# Editing a minibinder against a Brachyspira chemotaxis protein

The target, purine-binding chemotaxis protein regulation from Brachyspira: MSSATSNQILVFKINNELYGMDILKVQEILSFMAPTPIPNSPEYFKGIINLRGTIILVIDLRSRFHFDKPMDPENCVIVVVAIGNKKYGLVVDSVSDVLTINNENIQSEIDIHSGIDSRYINGLVKANEQMIILVDIDKVFLENELDSLTNKVNNSIVQ

The starting design, a 78-residue minibinder: SKTADELEAELNALFRKYQEQFKGSSEFSIFKARFKIYLLQEKQKGDDEAIKALIRRWQKRFFKLIKKLKAEEAARNQ

Structure prediction before any mutation:
């Protein structure tokens, strides 16, 4: 396996900004499916979907990045990612491309004046004259946050 | 016959040919991203014939997509 293949990112858009995540974390890309809401959930947790018999927790990454946007079927894409041994659906505005990046071109020491928590920003890279904010999806949510969401789902479907 | 790398290069060239015309289309962007994700997953399995079959299948789907997008563009320009 070449190192160029391991340096690929999925480029997606949230509120007119370009973001990238490691393609190895991405399982598939779905057109919008309306999640089933779970009561007493954080605003960023939109509910669940049933993907071919598997319950997928749907998390609005736009809401997590502090952009309060409605769930618009024509302007939402769900990216299914693997975190640990579980799959999650991340809502973004759109998907643009898959790009190969050179780790040496990543600007790691950046000062981002935005509502985005720098804890999960891996850096900034320029591609095709556009700036892409690299996100570590494993760090966007703490393990105890994901466990809490799972517990809410289990309590809601256990009758 | 063509290698998996040659087939991949051909489909990528088709993506580049239509990129400027359809880069604003969500369907076009999602199609490209899905192909690259599924190709990566198939390459990790290491079955060259399965890789070729995937690429050939997606090339056929790509031509159907482009036909659809061109028809939609023509209807909008009426």
């Amino acid at each position: 396996m070449s190192s160029a293949t391991s340096n690929q990112i999925l480029v997606f858009k949230i509120n007119n900004e370009l973001y990238g995540m490691d393609i190895l974390k991405v399982q598939e890309i779905l057109s919008f499916m309306a999640p089933t809401p779970i009561p007493n959930s954080p605003e960023y947790f939109k509910g669940i979907i049933n993907l071919r018999g598997t319950i997928i927790l749907v998390i609005d990454l736009r809401s997590r990045f502090h952009f309060d946007k409605p769930m618009d079927p024509e302007n939402c894409v769900i990216v299914v990612v693997a975190i640990g041994n579980k799959k999650y659906g991340l809502v973004v505005d759109s998907v643009s491309d898959v790009l190969t990046i050179n780790n040496e071109n990543i600007q790691s020491e950046i000062d981002i004046h935005s509502g985005i928590d720098s804890r999960y920003i891996n850096g900034l890279v320029k591609a095709n004259e556009q700036m892409i904010i690299l996100v570590d999806i494993d760090k966007v949510f703490l393990e105890n946050e994901l466990d809490s969401l799972t517990n809410k789902v289990n309590n809601s479907i256990v009758q | 016959s063509k290698t998996a790398d040659e087939l991949e290069a051909e489909l990528n060239a088709l993506f580049r040919k239509y990129q400027e015309q359809f880069k604003g289309s969500s369907e076009f962007s999602i199609f490209k991203a899905r192909f690259k994700i599924y190709l990566l997953q198939e390459k990790q399995k290491g079955d060259d014939e399965a890789i070729k079959a995937l690429i050939r299948r997606w090339q056929k789907r790509f031509f159907k997509l482009i036909k659809k997008l061109k028809a939609e563009e023509a209807a909008r320009n009426q």

The site includes two strand segments of the target, Q27 to I29 and V95 to V98, along with its nearby I23, L24 and V26. It mixes hydrophobic side chains with the acidic E28 and D97, and the binder meets it with its second helix, where every edit below lies.

All structures here are computed, and every effect on binding is an estimate that no experiment has tested. Each mutant is compared with the working design, the best one so far.

## I37L

What is the expected affinity change for the I37L mutant?

Prediction: An increase.

The binder's I37 rests against target I23, V26 and I29. Leucine keeps these partners and adds target E28, so its different branching may suit the patch better. Elsewhere, binder I30 and K32 gain packing with target V77 and D97, while binder L40 leaves target L24. I37L enters the working design.

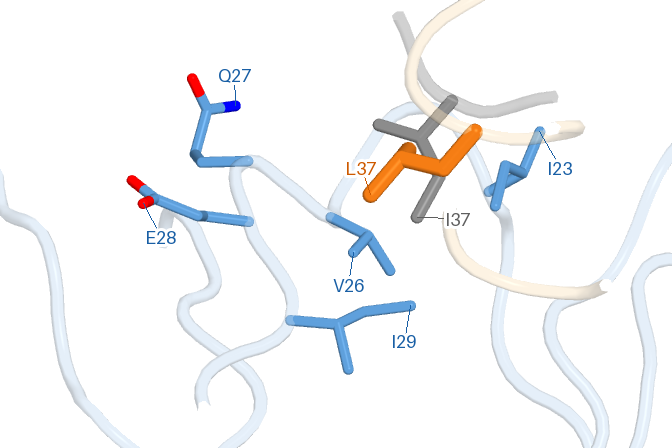
I37L, with the old side chain in gray, the new one in orange, and target I23, V26, Q27, E28 and I29 in blue. In every panel, a dashed line is a polar contact in that particular model; the text follows the consensus of the predictions, so the two can differ.

## A33I

Is the A33I mutant a better binder than the working design?

Prediction: No, it's a far poorer one.

The binder's small A33 sits against target V95. Isoleucine also reaches target L10, I29 and S96 to V98, and other contacts form, but binder K32, L37 and Q41 lose contacts with target D97, I29 and Q27, respectively. The extra bulk probably unseats the helix. A33 stays.

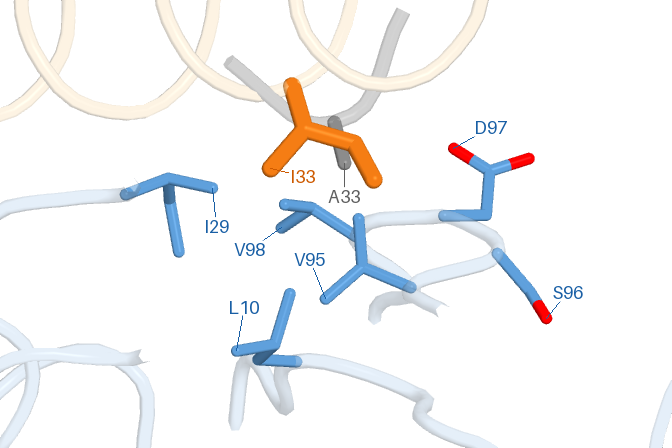
A33I with target L10, I29 and V95 to V98.

## R34L

Does R34L raise binding?

Prediction: It doesn't; it lowers it sharply.

Binder R34 lies against target I29 and hydrogen-bonds to its backbone. A leucine side chain cannot make that bond, which may explain the drop, though the mutant's placement is too uncertain for us to describe its contacts. We keep R34.

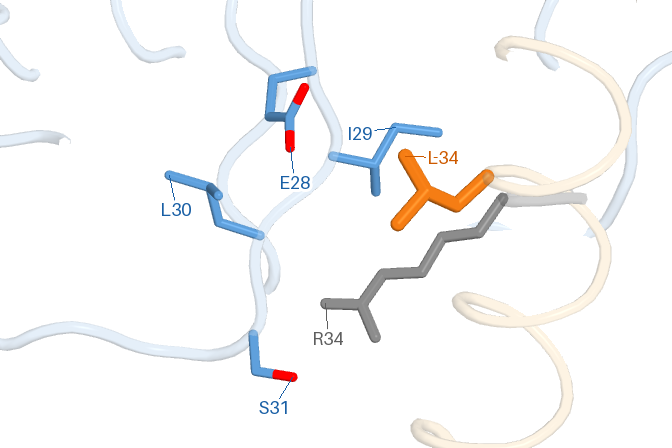
R34L with target E28, I29, L30 and S31.

## L40F

Is L40F positive, negative or null for affinity?

Prediction: Positive, most likely.

In the working design, binder L40 contacts only target I23. Phenylalanine spreads across target Q8, I23 and L24. The ring's wider coverage seems to outweigh the loss of a hydrogen bond from binder K36 to the backbone of target V98. L40F is carried forward.

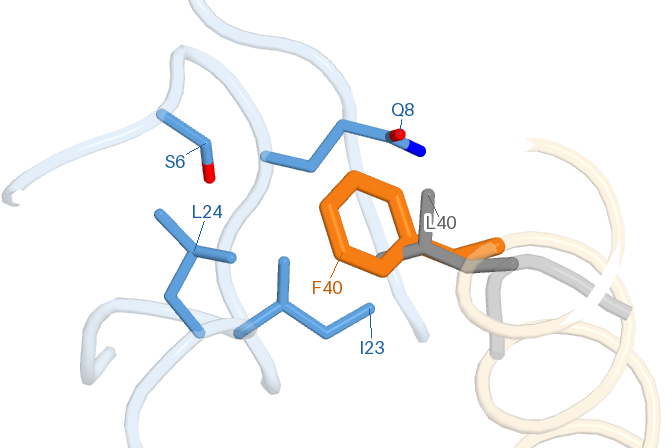
L40F with target S6, Q8, I23 and L24.

## K32A

If we swap in K32A, does the binder hold the target any differently?

Prediction: Yes, its hold weakens.

Binder K32 lies along target D97 and forms a salt bridge with it. Alanine, short and uncharged, makes no lasting contact with the target, so the lost charge pair and packing are the likely cost. K32 remains.

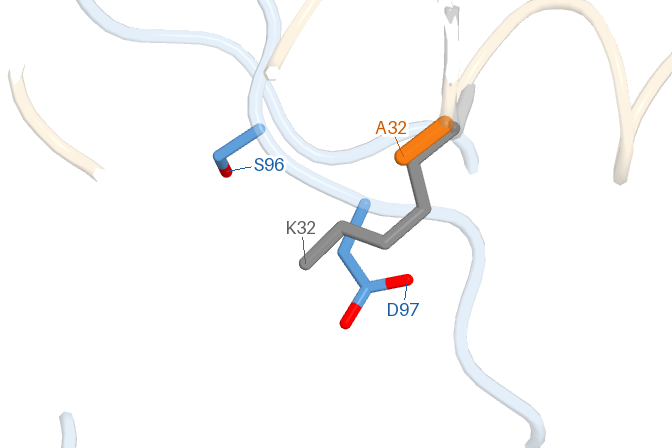
K32A with target S96 and D97.

## I30V

What change in affinity should we expect from I30V?

Prediction: None to speak of.

Binder I30 touches target V77 and V95. Valine, one carbon smaller, keeps only V95, while binder A33 gains contact with target D97. The V77 contact appears either dispensable or compensated for. The working design keeps I30.

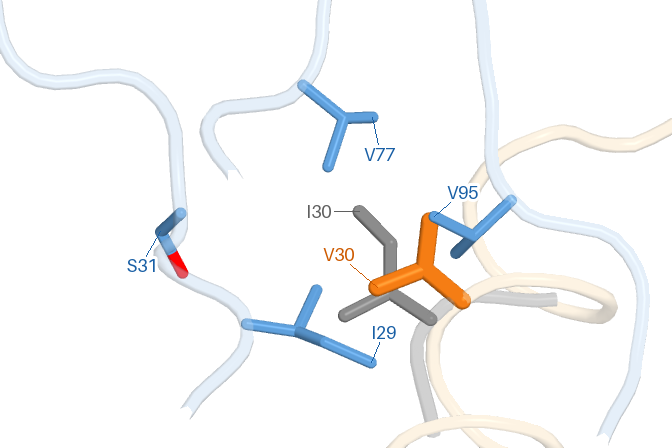
I30V with target I29, S31, V77 and V95.

## I30S

Does I30S make a better binder than the working design?

Prediction: No, they're on par.

Small, polar serine gives up target V77 and only grazes V95. Meanwhile, binder S29 and A33 settle against target S96 and D97, and binder Y38 hydrogen-bonds to the backbone of target I29. Taken with valine, this suggests that position 30 needs little hydrophobic bulk. The edit is set aside.

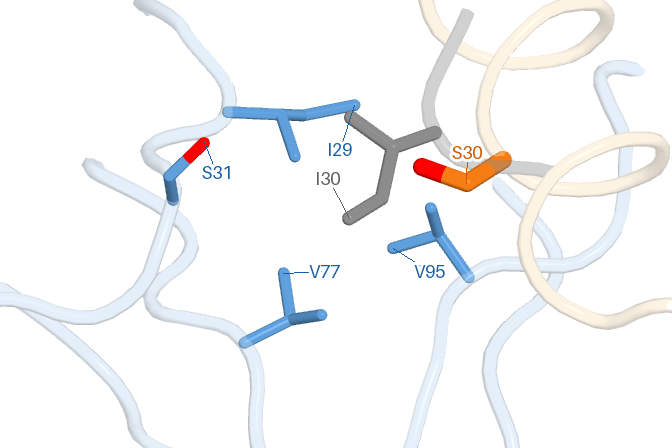
I30S with target I29, S31, V77 and V95.

## S29L

Would you say S29L raises binding?

Prediction: It doesn't; binding is flat.

Binder S29 only brushes target V95 and S96, and leucine does the same. Added hydrophobicity presumably earns little when the side chain does not settle onto the target. The working design is unchanged.

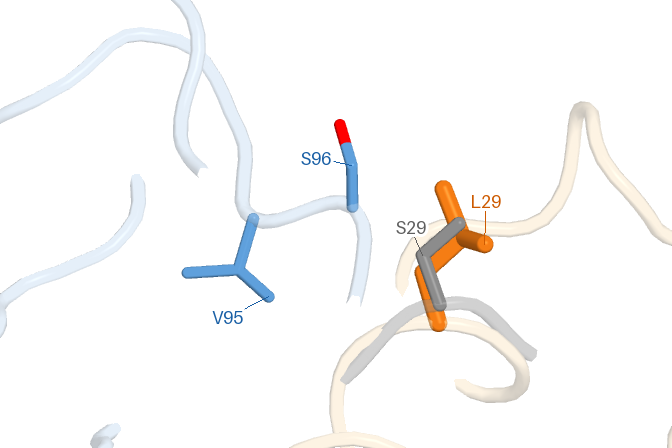
S29L with target V95 and S96.

## S29F

How would you rate S29F for affinity: positive, negative or null?

Prediction: Most likely positive.

Where serine skims the surface, phenylalanine rests against target S96, perhaps because a broad, flat ring can make contact that leucine cannot. Binder R34 also gains a salt bridge, and binder Y38 a hydrogen bond, with target E28, so some of the benefit may be indirect. S29F joins I37L and L40F in the working design.

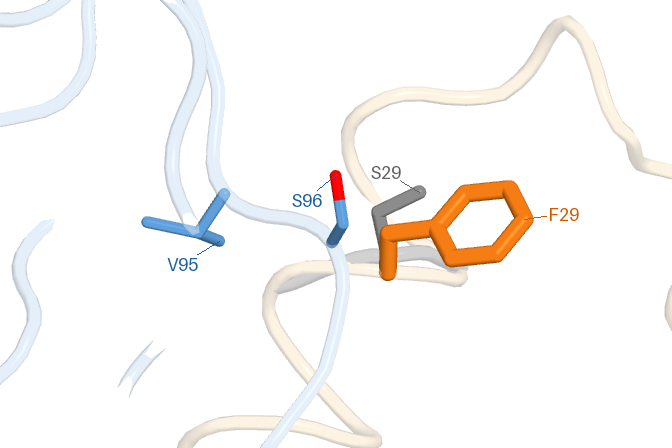
S29F with target V95 and S96.

## L37F

With L37F swapped in, does the binder's grip change?

Prediction: Yes, it loses much of its hold.

Phenylalanine keeps leucine's partners, target I23, V26, E28 and I29, and adds Q27. But the binder shifts: its R34 and Y38 lose their polar bonds to target E28, and its K32 no longer lies against target D97. The ring is probably too large for this spot. L37 stays.

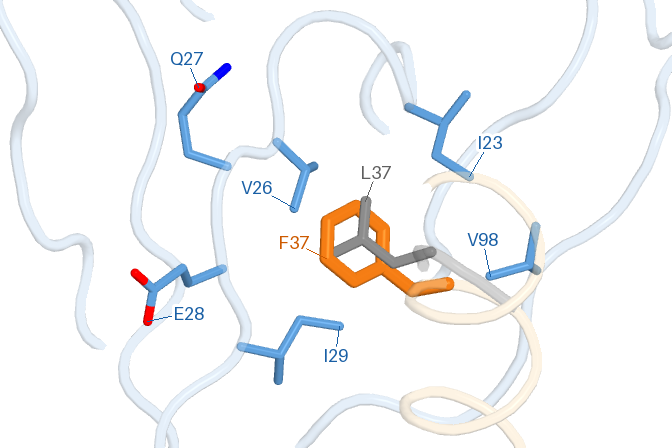
L37F with target I23, V26 to I29 and V98.

## F29R

What is the expected affinity change for F29R?

Prediction: A decrease.

Arginine trades the ring's contact with target S96 for a hydrogen bond to the backbone of target V95, and binder A33 comes away from V95. The new bond apparently does not repay the lost packing. We keep F29.

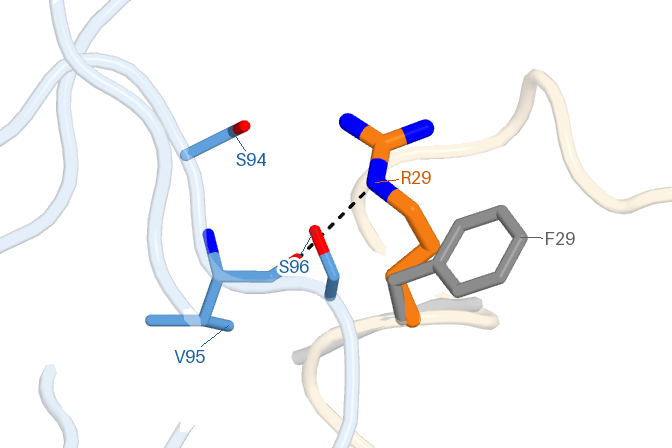
F29R with target S94, V95 and S96.

## Q44E

Is the Q44E mutant a better binder than the working design?

Prediction: No, the two are about level.

Neither glutamine nor glutamate at binder position 44 keeps up any contact with the target. The added negative charge is probably too far from the site to matter. Q44 remains.

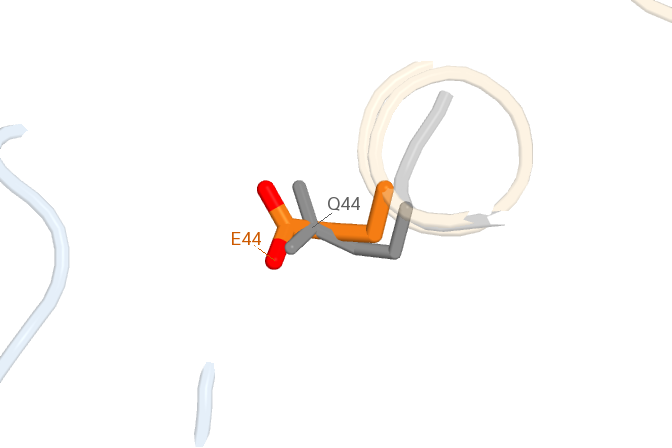
Q44E, with no target residue near enough to be drawn.

## K36G

Does K36G strengthen binding?

Prediction: It doesn't; it weakens it greatly.

Binder K36 forms a salt bridge with target D97 and leans on V98. Glycine retains only a faint touch on V98, and binder R34 and Y38 lose their contacts with target E28. Glycine also tends to destabilize helices, which may add to the cost. K36 stays.

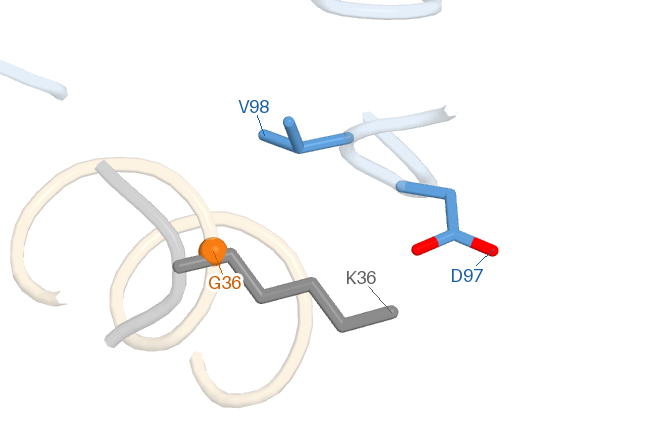
K36G with target D97 and V98.

## R34M

For affinity, is R34M positive, negative or null?

Prediction: Strongly negative, most likely.

Methionine still lies against target I29, but lacks arginine's hydrogen bond to that residue's backbone and its salt bridge with target E28. Binder F29, K32 and Y38 lose contacts too. Together with R34L, this suggests that hydrophobic contact cannot replace arginine's charged, hydrogen-bonding tip. We keep R34.

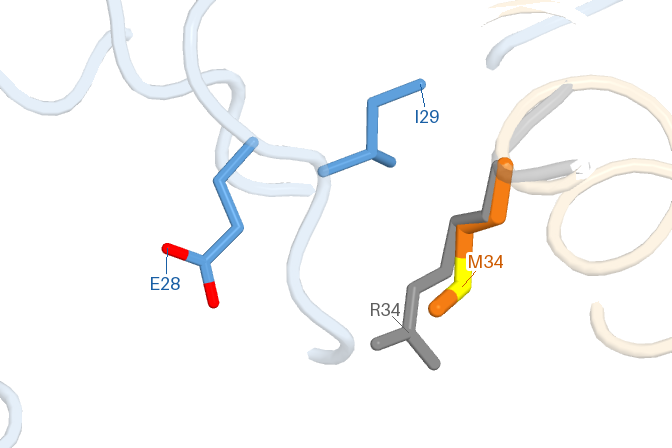
R34M with target E28 and I29.

## A33M

If we swap in A33M, does the binder hold on any differently?

Prediction: Yes, it holds far less well.

Alanine fits against target V95, whereas the methionine mutant cannot be reliably placed on the target. With no new contacts to read, we can only infer that even a flexible side chain of this size lacks room. A33 remains.

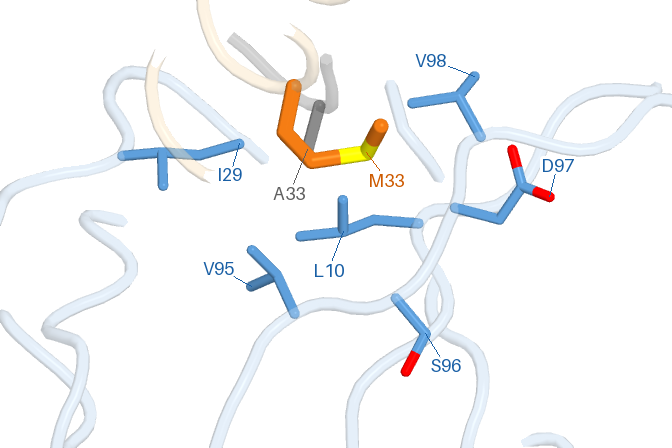
A33M with target L10, I29 and V95 to V98.

## K32Q

Does K32Q give a better binder than the working design?

Prediction: No, a poorer one.

Glutamine hydrogen-bonds to the backbone of target S96 but gives up lysine's packing and salt bridge with D97. Since alanine and glutamine are both neutral and both fall short, the positive charge probably matters. K32 stays.

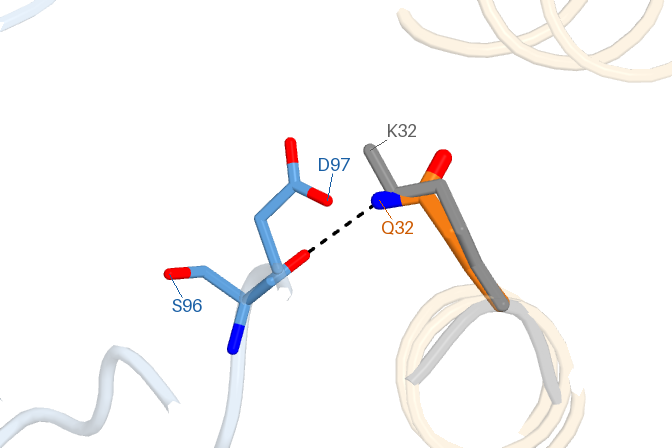
K32Q with target S96 and D97.

## S26Q

Does S26Q raise binding?

Prediction: It doesn't; binding is about the same.

Binder S26 scarcely reaches target E74 and V77. The longer glutamine hydrogen-bonds to the E74 backbone and rests against V77. These added contacts do not explain the flat outcome. The working design keeps S26.

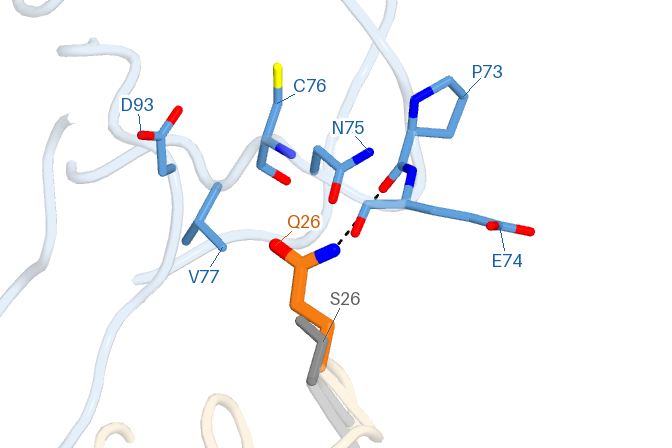
S26Q with target P73 to V77 and D93.

## A33L

Would you rate A33L positive, negative or null for affinity?

Prediction: Most likely negative, by a wide margin.

Leucine replaces the methyl group that sits against target V95, and no dependable bound arrangement emerges. Isoleucine, methionine and leucine differ in shape yet all fare badly here, which points to size as the likely problem. We keep A33.

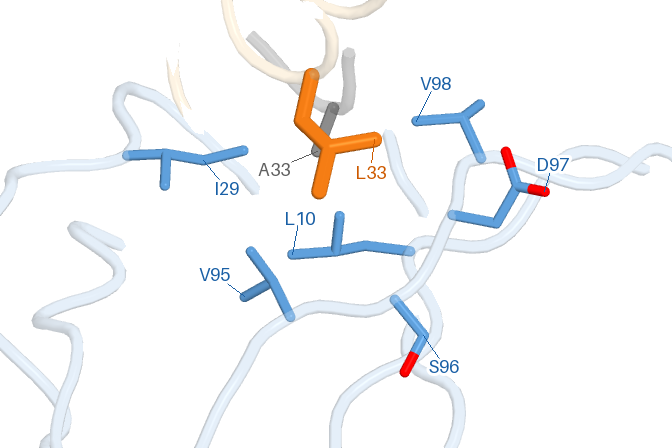
A33L with target L10, I29 and V95 to V98.

## S29F, I37L and L40F together

The best design overall carries S29F, I37L and L40F. It is predicted to bind far better than the start, and its interface is modelled with confidence.

Its sequence: SKTADELEAELNALFRKYQEQFKGSSEFFIFKARFKLYLFQEKQKGDDEAIKALIRRWQKRFFKLIKKLKAEEAARNQ

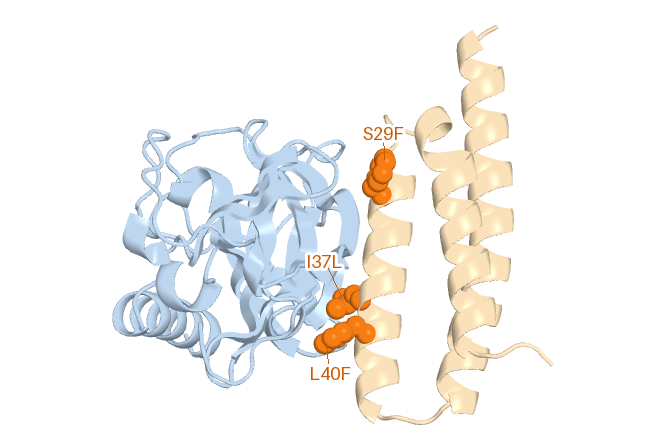
The whole final complex, with the target in pale blue, the binder in pale orange, and the side chains from S29F, I37L and L40F as orange spheres.

So what does this target want from a binder? The predictions favor a helix that meets the target's acidic residues with positive charge. Binder K32 and K36 pair with target D97, while binder R34 pairs with target E28 and bonds to the backbone of target I29. Every neutral replacement tried at these positions lowers predicted binding. Binder Y38 also engages target E28, though no mutant tests it directly.

The predictions also favor hydrophobic side chains sized to their places: phenylalanine at binder position 29 against target S96, phenylalanine at 40 across target Q8, I23 and L24, leucine at 37 on the patch around target I23, V26 and I29, and a small alanine at 33 against target V95. Binder positions 26, 30 and 44 tolerate the edits tried, with no expected gain.

What the predictions disfavor is added bulk at binder position 33, a phenylalanine ring at 37, arginine in place of the ring at 29, and the loss of positive charge at 32, 34 or 36.